Side-chain changes in a minibinder against a bacterial alpha/beta fold hydrolase

A single tyrosine is the only aromatic residue at the binding site on this target, a bacterial alpha/beta fold hydrolase whose sequence here may cover just one domain. The tyrosine lies on one of the helices that flank a beta strand. The binder is a 71-residue miniprotein. Every structure described, and every gain, loss or tie in binding, is a computational estimate and has not been measured.

Target sequence: MDVLRTPDERFDNLPDYPFPPSYAVVETRGVPPVRMHYVDAGPADGPVVVLLHGQPTWSFMYRNVIRALVDSGMRVIAPDNVGYGRSDKLVDATTYTFRRHIDWTRSLIDGLGLREATLVVQDWGGPIGLSVLPPP

Starting binder sequence: MEIEIESEEYPKNLKLNDDGNIVIYRVRFGNNNFVVAKSKDTGFIVIVFQGSDDDFDADALIKVIKKFKKL

This is the structural model for those sequences.
Amino acid sequence: MDVLRTPDERFDNLPDYPFPPSYAVVETRGVPPVRMHYVDAGPADGPVVVLLHGQPTWSFMYRNVIRALVDSGMRVIAPDNVGYGRSDKLVDATTYTFRRHIDWTRSLIDGLGLREATLVVQDWGGPIGLSVLPPP
Amino acid sequence: MEIEIESEEYPKNLKLNDDGNIVIYRVRFGNNNFVVAKSKDTGFIVIVFQGSDDDFDADALIKVIKKFKKL
């Protein structure tokens, strides 16, 4: 399965988006592990807020929200879904399913050890946001 | 400006992937509308905002987060 990675230079000089990139390897059944980009900004011990973007956007849409939340003392995690922004892109477009996006997001949240986070979603709130809540 | 919880809706037998006890709130702050799903079991909260990217109100979001995390 072919994976594409946007060169870092394409993200130079973005307006109001000063966040250094962070990366994690994420997994879903039937797809090799891929690199998912996320913003991790704000105080490390602050209340954690995860900002989940909708399609066809990426974490850039939240650039002003990230700043406001950080300024209020919160830690902000803003991932790019696989296939978007600075995350890896899969050449086979049929690979992208709603369940796989849920799996990748949960893989990131679990890998970061986030336990009591507030998830913020736009319009997609039911399926993705509720589907990434930890099971009992 | 004050946050208003327009109504508290407690869906009977709401089933989710994690089978947790979820409480649903409809929340209004000015022209901002949120649906908040709070897990009683895990402390996780999902905030759904309704609207376009262009109309996102970070101040309203901050107040809603603080309301539900620091009651």

In the starting model, the binder's fourth strand pairs with the target strand through backbone hydrogen bonds, from binder Ile45, Ile47 and Phe49 to target Ala117, Leu119, Val121 and Asp123. On one side of this shared sheet, the binder's helix meets the target helix carrying Tyr62, Val65 and Leu69. On the other, binder side chains face target Leu130 and Leu133. Each round alters the template, meaning the best design so far, which is initially the starting sequence.

Round 1. The change is Lys66 to Phe in the binder's helix, where the lysine rests against target Met74. As a variant of the template, Phe66 is predicted to be an equally effective binder, and it is not kept. The ring touches target Leu69 and Ser72 as well as Met74, but binder Ile62 gives up those same residues. The new contacts may therefore largely replace existing ones.

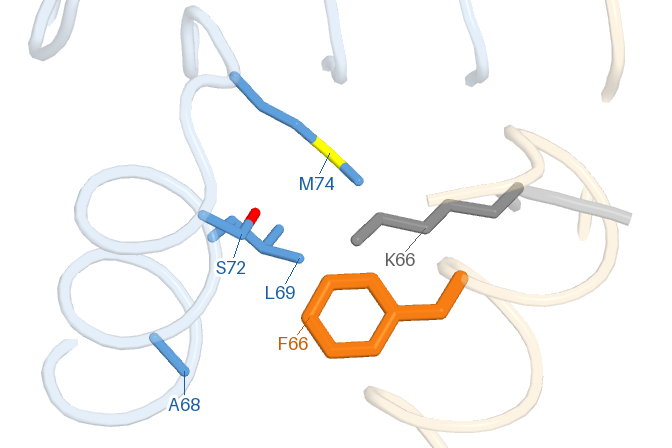
Binder Lys66 to Phe near target Leu69, Ser72 and Met74, with the old side chain in gray, the new one in orange and target residues in blue. Only one of the repeated predictions is pictured each time, with dashes for its possible hydrogen bonds; a bond that most other predictions lack is treated as absent in the text.

Round 2. Phe44 to Trp alters the binder's fourth strand at a position that contacts target Arg115, Glu116, Ala117, Leu119, Leu133 and Pro134. Of the template and the variant, the better predicted binder is the variant, which becomes the new template. Tryptophan retains these contacts and also reaches target Ile109 and Leu114. The larger indole probably fills this mostly hydrophobic recess more completely, enough to outweigh a lost hydrogen bond between binder Asp53 and target Gln122.

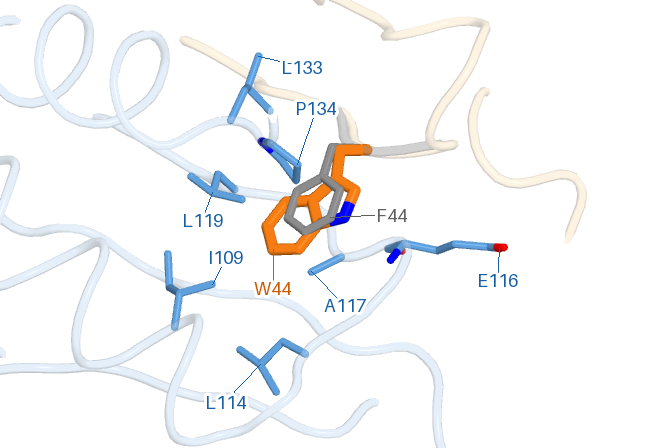
Binder Phe44 to Trp among target Ile109, Leu114, Leu119, Leu133 and Pro134.

Round 3. Val46 to Gln and Phe49 to Glu are made together in the binder's pairing strand. The valine touches target Gly129, Leu130 and Leu133, while the phenylalanine lies against Tyr62, Val120, Val121 and Gln122. For this pair, modelled binding stays where it was, and the template stands. Gln46 leaves target Leu133, reaches Leu119 and Val121, and hydrogen bonds to the backbone of Gly126 and Leu130. Glu49 loses the ring's packing and the backbone bond to target Asp123, keeping the one to Val121, and binder Gly51 no longer bonds to Gln122. Gains at one position may offset losses at the other, but the effects cannot be separated.

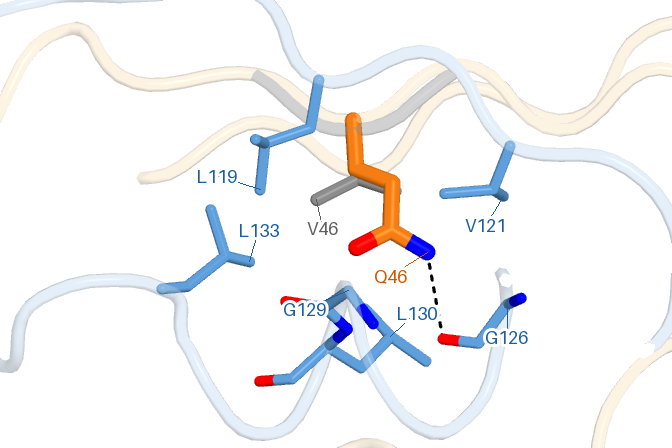
Binder Val46 to Gln beside target Leu119, Val121, Gly126 and Leu130.

Round 4. Val46 to Leu is a single change at the binder position facing target Gly129, Leu130 and Leu133. After it, the computed affinity is about the same, so valine stays. Leucine keeps these neighbours and adds target Leu119 and Val121. The space seems to accept a slightly longer aliphatic side chain without rewarding it.

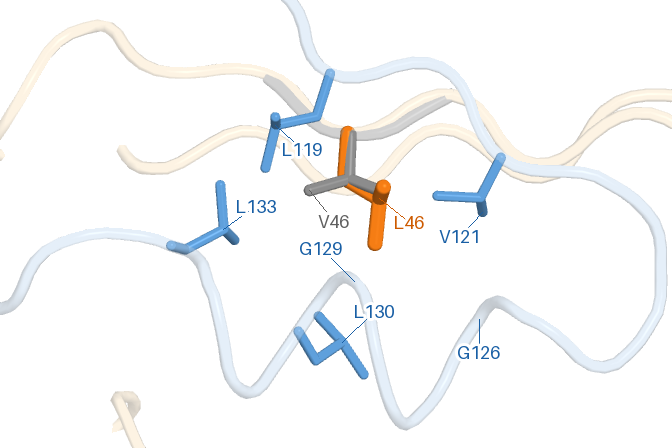
Binder Val46 to Leu beside target Leu119, Val121, Gly129, Leu130 and Leu133.

Round 5. Lys66 to Trp returns to the binder helix position that touches target Met74. The variant is expected to bind as well as the template and is not adopted. The indole contacts Met74 and target Pro47, while binder Leu71 loses its own contact with Pro47. As with phenylalanine here, a large ring appears to take over surface that another binder residue already covers.

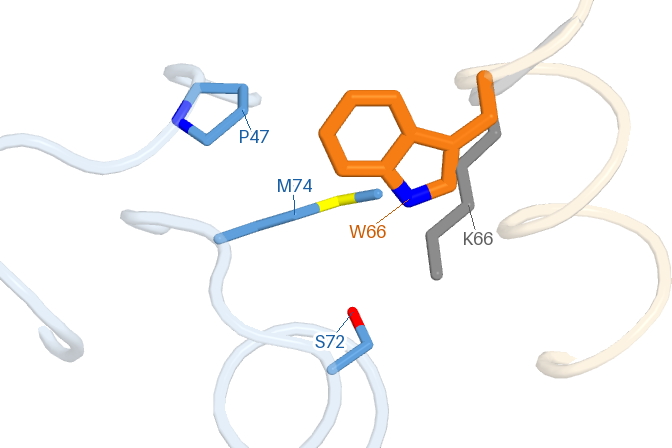
Binder Lys66 to Trp near target Pro47, Ser72 and Met74.

Round 6. Phe49 to Tyr adds a hydroxyl to the binder ring that sits against target Tyr62, Val120, Val121 and Gln122. Between template and variant, the prediction favors neither, and phenylalanine remains. Tyr49 preserves the backbone bonds to target Val121 and Asp123 but loses the side-chain packing, while binder Phe56 gains contact with Tyr62. Backbone pairing may matter more here than the ring's exact fit.

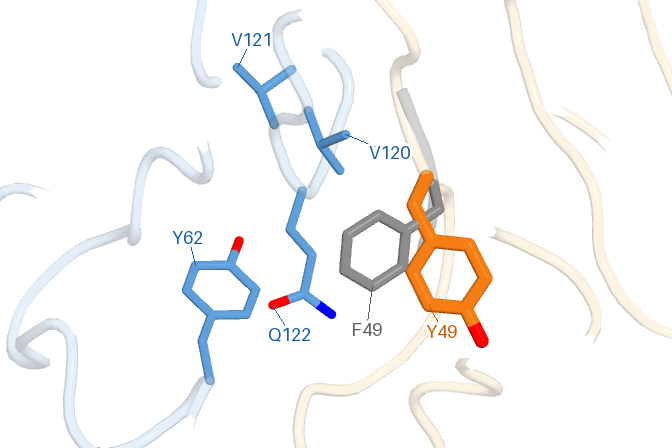
Binder Phe49 to Tyr near target Tyr62, Val120, Val121 and Gln122.

Round 7. Ile62 to Glu changes a binder helix residue that lies against target Ala68, Leu69 and Ser72. With glutamate, predicted binding gets worse, and the change is dropped. Only the Leu69 contact survives at this position. A carboxylate is costly to bury against a largely nonpolar helix face, which probably explains the decline despite a new hydrogen bond from binder Lys69 to target Thr118.

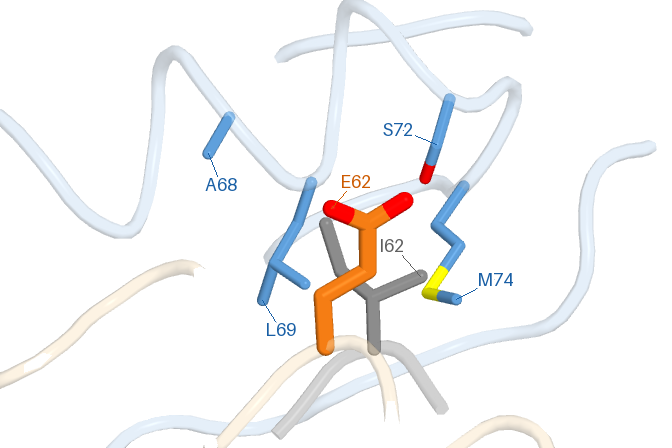
Binder Ile62 to Glu facing target Ala68, Leu69, Ser72 and Met74.

Round 8. Phe56 to Ile and Ile65 to His are introduced together. Binder Phe56, in the loop before the helix, touches target Val65, and binder Ile65, within the helix, touches target Val49 and Met74. After these changes the modelled affinity is higher, and both enter the template alongside Trp44. Ile56 contacts target Tyr62 as well as Val65. His65 leaves Val49, stays against Met74 and hydrogen bonds to target Thr118. Nearby, binder Ile62 trades target Ala68 for Met74, which binder Lys66 no longer touches. Better loop packing and a polar partner for the threonine hydroxyl are both plausible causes, but neither change is tested alone.

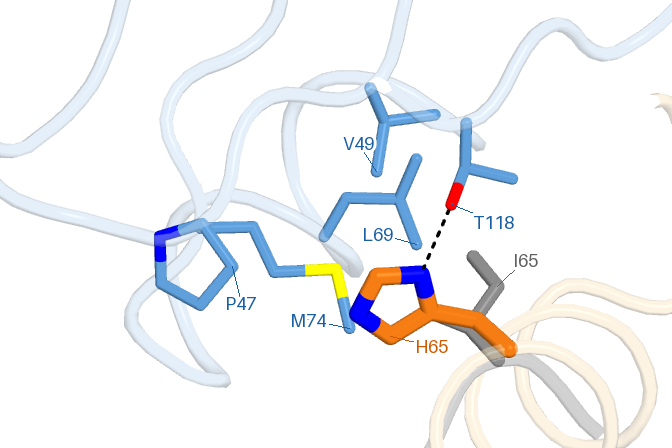
Binder Ile65 to His near target Val49, Met74 and Thr118.

Round 9. Gly51 to Leu places a side chain in the loop just after the binder's pairing strand, where the glycine backbone hydrogen bonds to target Gln122. This variant is a weaker predicted binder than the template and is set aside. Leucine touches Gln122 and Asp123, and the backbone bond moves to Asp123. The loop may depend on glycine's small size or conformational freedom, and these polar neighbours offer little to a hydrophobic group.

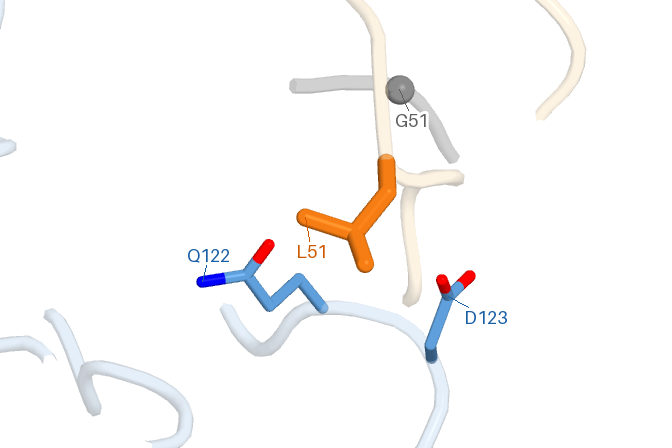
Binder Gly51 to Leu next to target Gln122 and Asp123.

Round 10. Ala37 to Phe alters the binder's third strand, where the alanine only grazes target Leu130. Neither the template nor the variant is computed to be the better binder, so alanine is retained. The ring makes fuller contact with Leu130, while binder Leu16 loses touch with target Ser131. This edge of the interface seems to have room for bulk but little to gain from it.

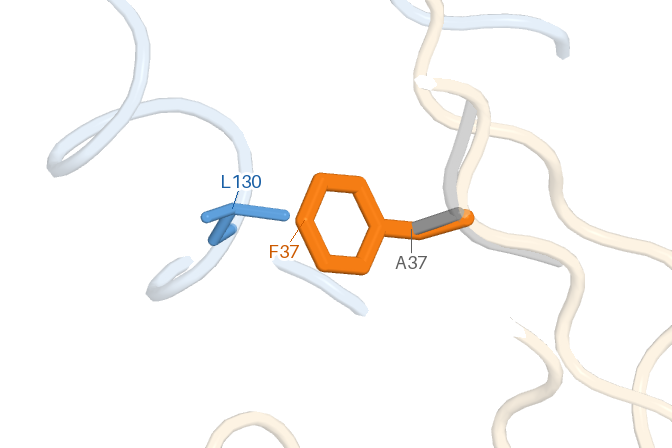
Binder Ala37 to Phe beside target Leu130.

Round 11. Val46 to Phe replaces a binder residue that, in the current template, contacts target Leu119, Gly129 and Leu133. Here modelled binding gets worse, and valine is kept. The ring touches Leu119 and Leu130 but loses Gly129 and Leu133. Since leucine is tolerated, and so is glutamine when paired with Glu49, the likely difficulty is fitting a broad, rigid ring between the sheet and the target helix.

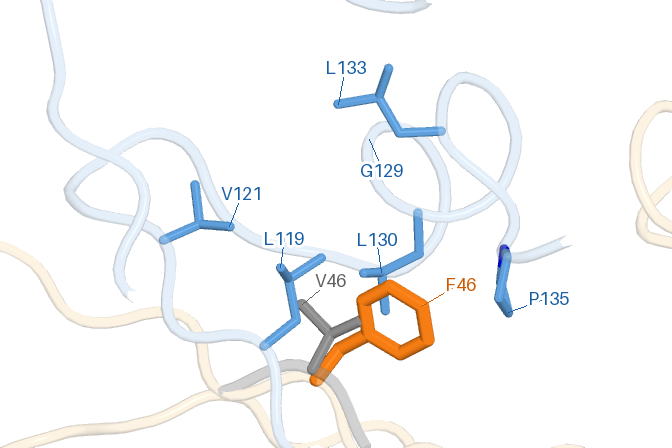
Binder Val46 to Phe among target Leu119, Gly129, Leu130 and Leu133.

Round 12. Gly51 to Phe revisits the binder loop residue whose backbone bonds to target Gln122. After the change, the expected affinity is lower, and the template is unaltered. The backbone bond again shifts to target Asp123, and the ring finds no packing partner. Binder Phe49 also loses target Tyr62, and binder Asp53 loses Met61. Together with the leucine result, this suggests that a bulky side chain displaces the loop.

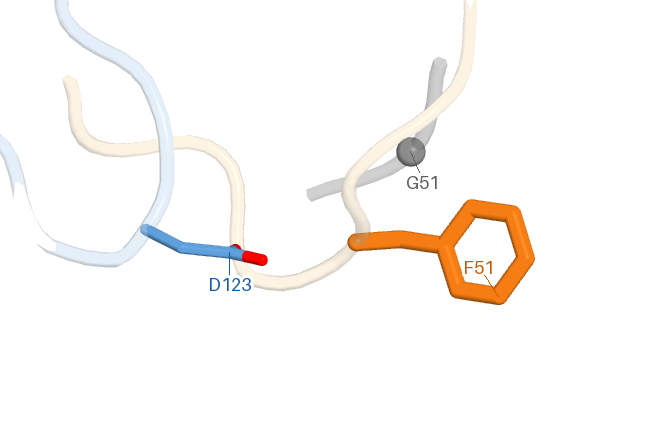
Binder Gly51 to Phe next to target Asp123.

Round 13. Val48 to Ile lengthens a side chain in the binder's pairing strand that touches target Val121 and Asp123. The variant is predicted to be as effective as the template and is not carried forward. Isoleucine keeps Val121 and exchanges Asp123 for Gly126. Both side chains are beta-branched and suit a strand, which may explain the tie.

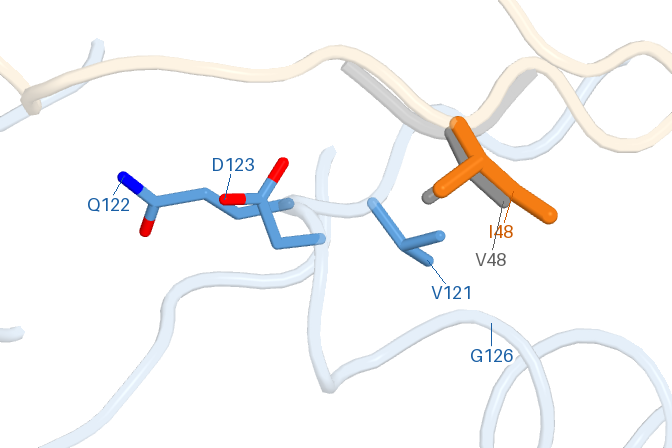
Binder Val48 to Ile near target Val121, Asp123 and Gly126.

Round 14. Ala37 to Pro changes the third-strand binder residue that brushes target Leu130. Of the two designs, the better modelled binder is the template, which stays. Proline's contact with Leu130 is just as marginal, but binder Leu16, Asp41 and Val46 lose target Ser131, Pro136 and Gly129, respectively. Phenylalanine fits here, so size is an unlikely cause. Proline lacks an amide hydrogen and restricts the backbone, and it may distort the binder's sheet.

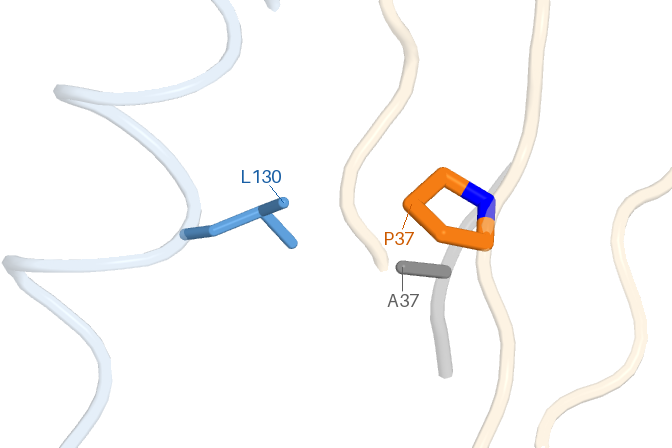
Binder Ala37 to Pro beside target Leu130.

Round 15. Lys12 to Arg is combined with Val46 to Leu. The lysine, in a binder loop, has no lasting contact with the target, and the valine touches target Leu119, Gly129 and Leu133. Predicted binding stays where it was, and neither change is kept. Arg12 likewise makes no stable contact, while Leu46 adds target Val121 and Leu130. The result agrees with round 4, where leucine's wider reach brings no computed benefit.

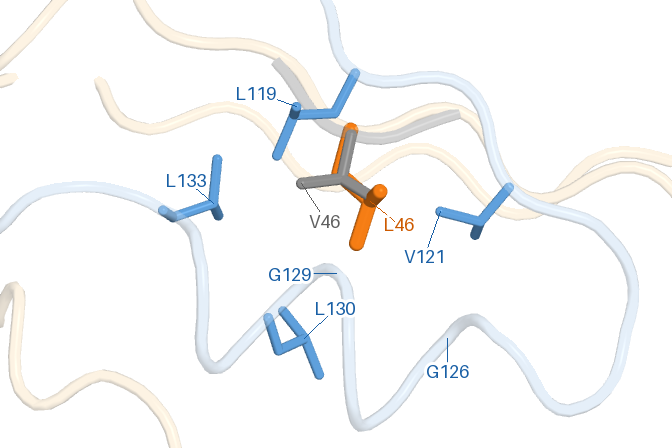
Binder Val46 to Leu, from the variant with Arg12, among target Leu119, Val121, Leu130 and Leu133.

Round 16. Asn17 to Ala accompanies Val46 to Leu. The asparagine is another binder loop residue without a persistent target contact, and the valine again faces target Leu119, Gly129 and Leu133. After both changes, the computed affinity is essentially the same, and the template is retained. Ala17 does not engage the target, and Leu46 again adds Val121 and Leu130. Binder Leu16, Thr42 and Trp44 lose target Ser131, Pro136 and Leu119, respectively, so contacts seem to be redistributed without net gain.

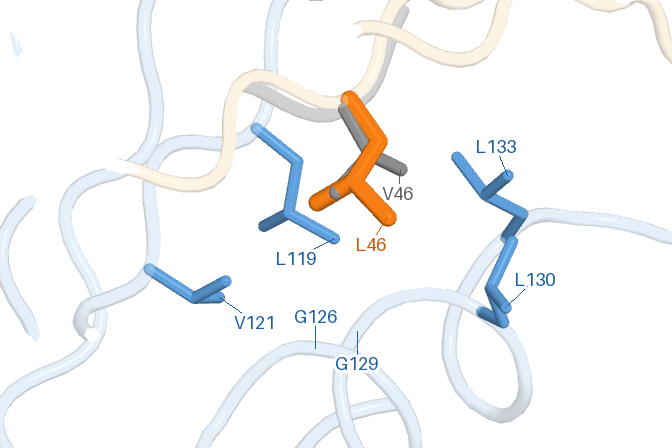
Binder Val46 to Leu, from the variant with Ala17, among target Leu119, Val121, Leu130 and Leu133.

The best design overall is the template from round 8, which carries Phe44 to Trp, Phe56 to Ile and Ile65 to His. It is predicted to bind better than the starting design, and its interface is modelled with confidence.

Final binder sequence: MEIEIESEEYPKNLKLNDDGNIVIYRVRFGNNNFVVAKSKDTGWIVIVFQGSDDDIDADALIKVHKKFKKL

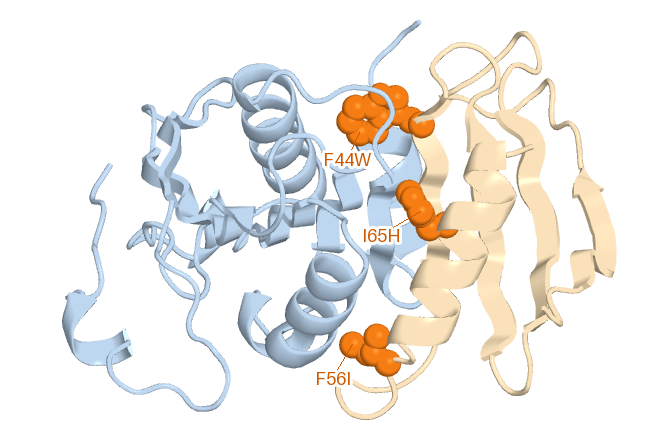
The whole final complex, with the target in pale blue, the binder in pale orange and the side chains that differ from the start as orange spheres.

For this target, the predictions favor a binder that pairs its backbone with the strand from Ala117 to Asp123, through binder positions 45, 47 and 49, and covers the nonpolar surface on both sides. Position 44 does best with tryptophan, which reaches target Ile109 and Leu114. Positions 46 and 48 suit modest aliphatic side chains, and position 51 suits glycine. Against the target's Tyr62 to Met74 surface, the favored arrangement is a hydrophobic residue at binder position 62, with Ile56 and His65 as a pair, the histidine bonding to target Thr118. Aromatic rings at binder positions 37 and 66 are tolerated without predicted benefit, as is tyrosine at 49. The predictions argue against glutamate at 62, phenylalanine at 46, bulky side chains at 51 and proline at 37.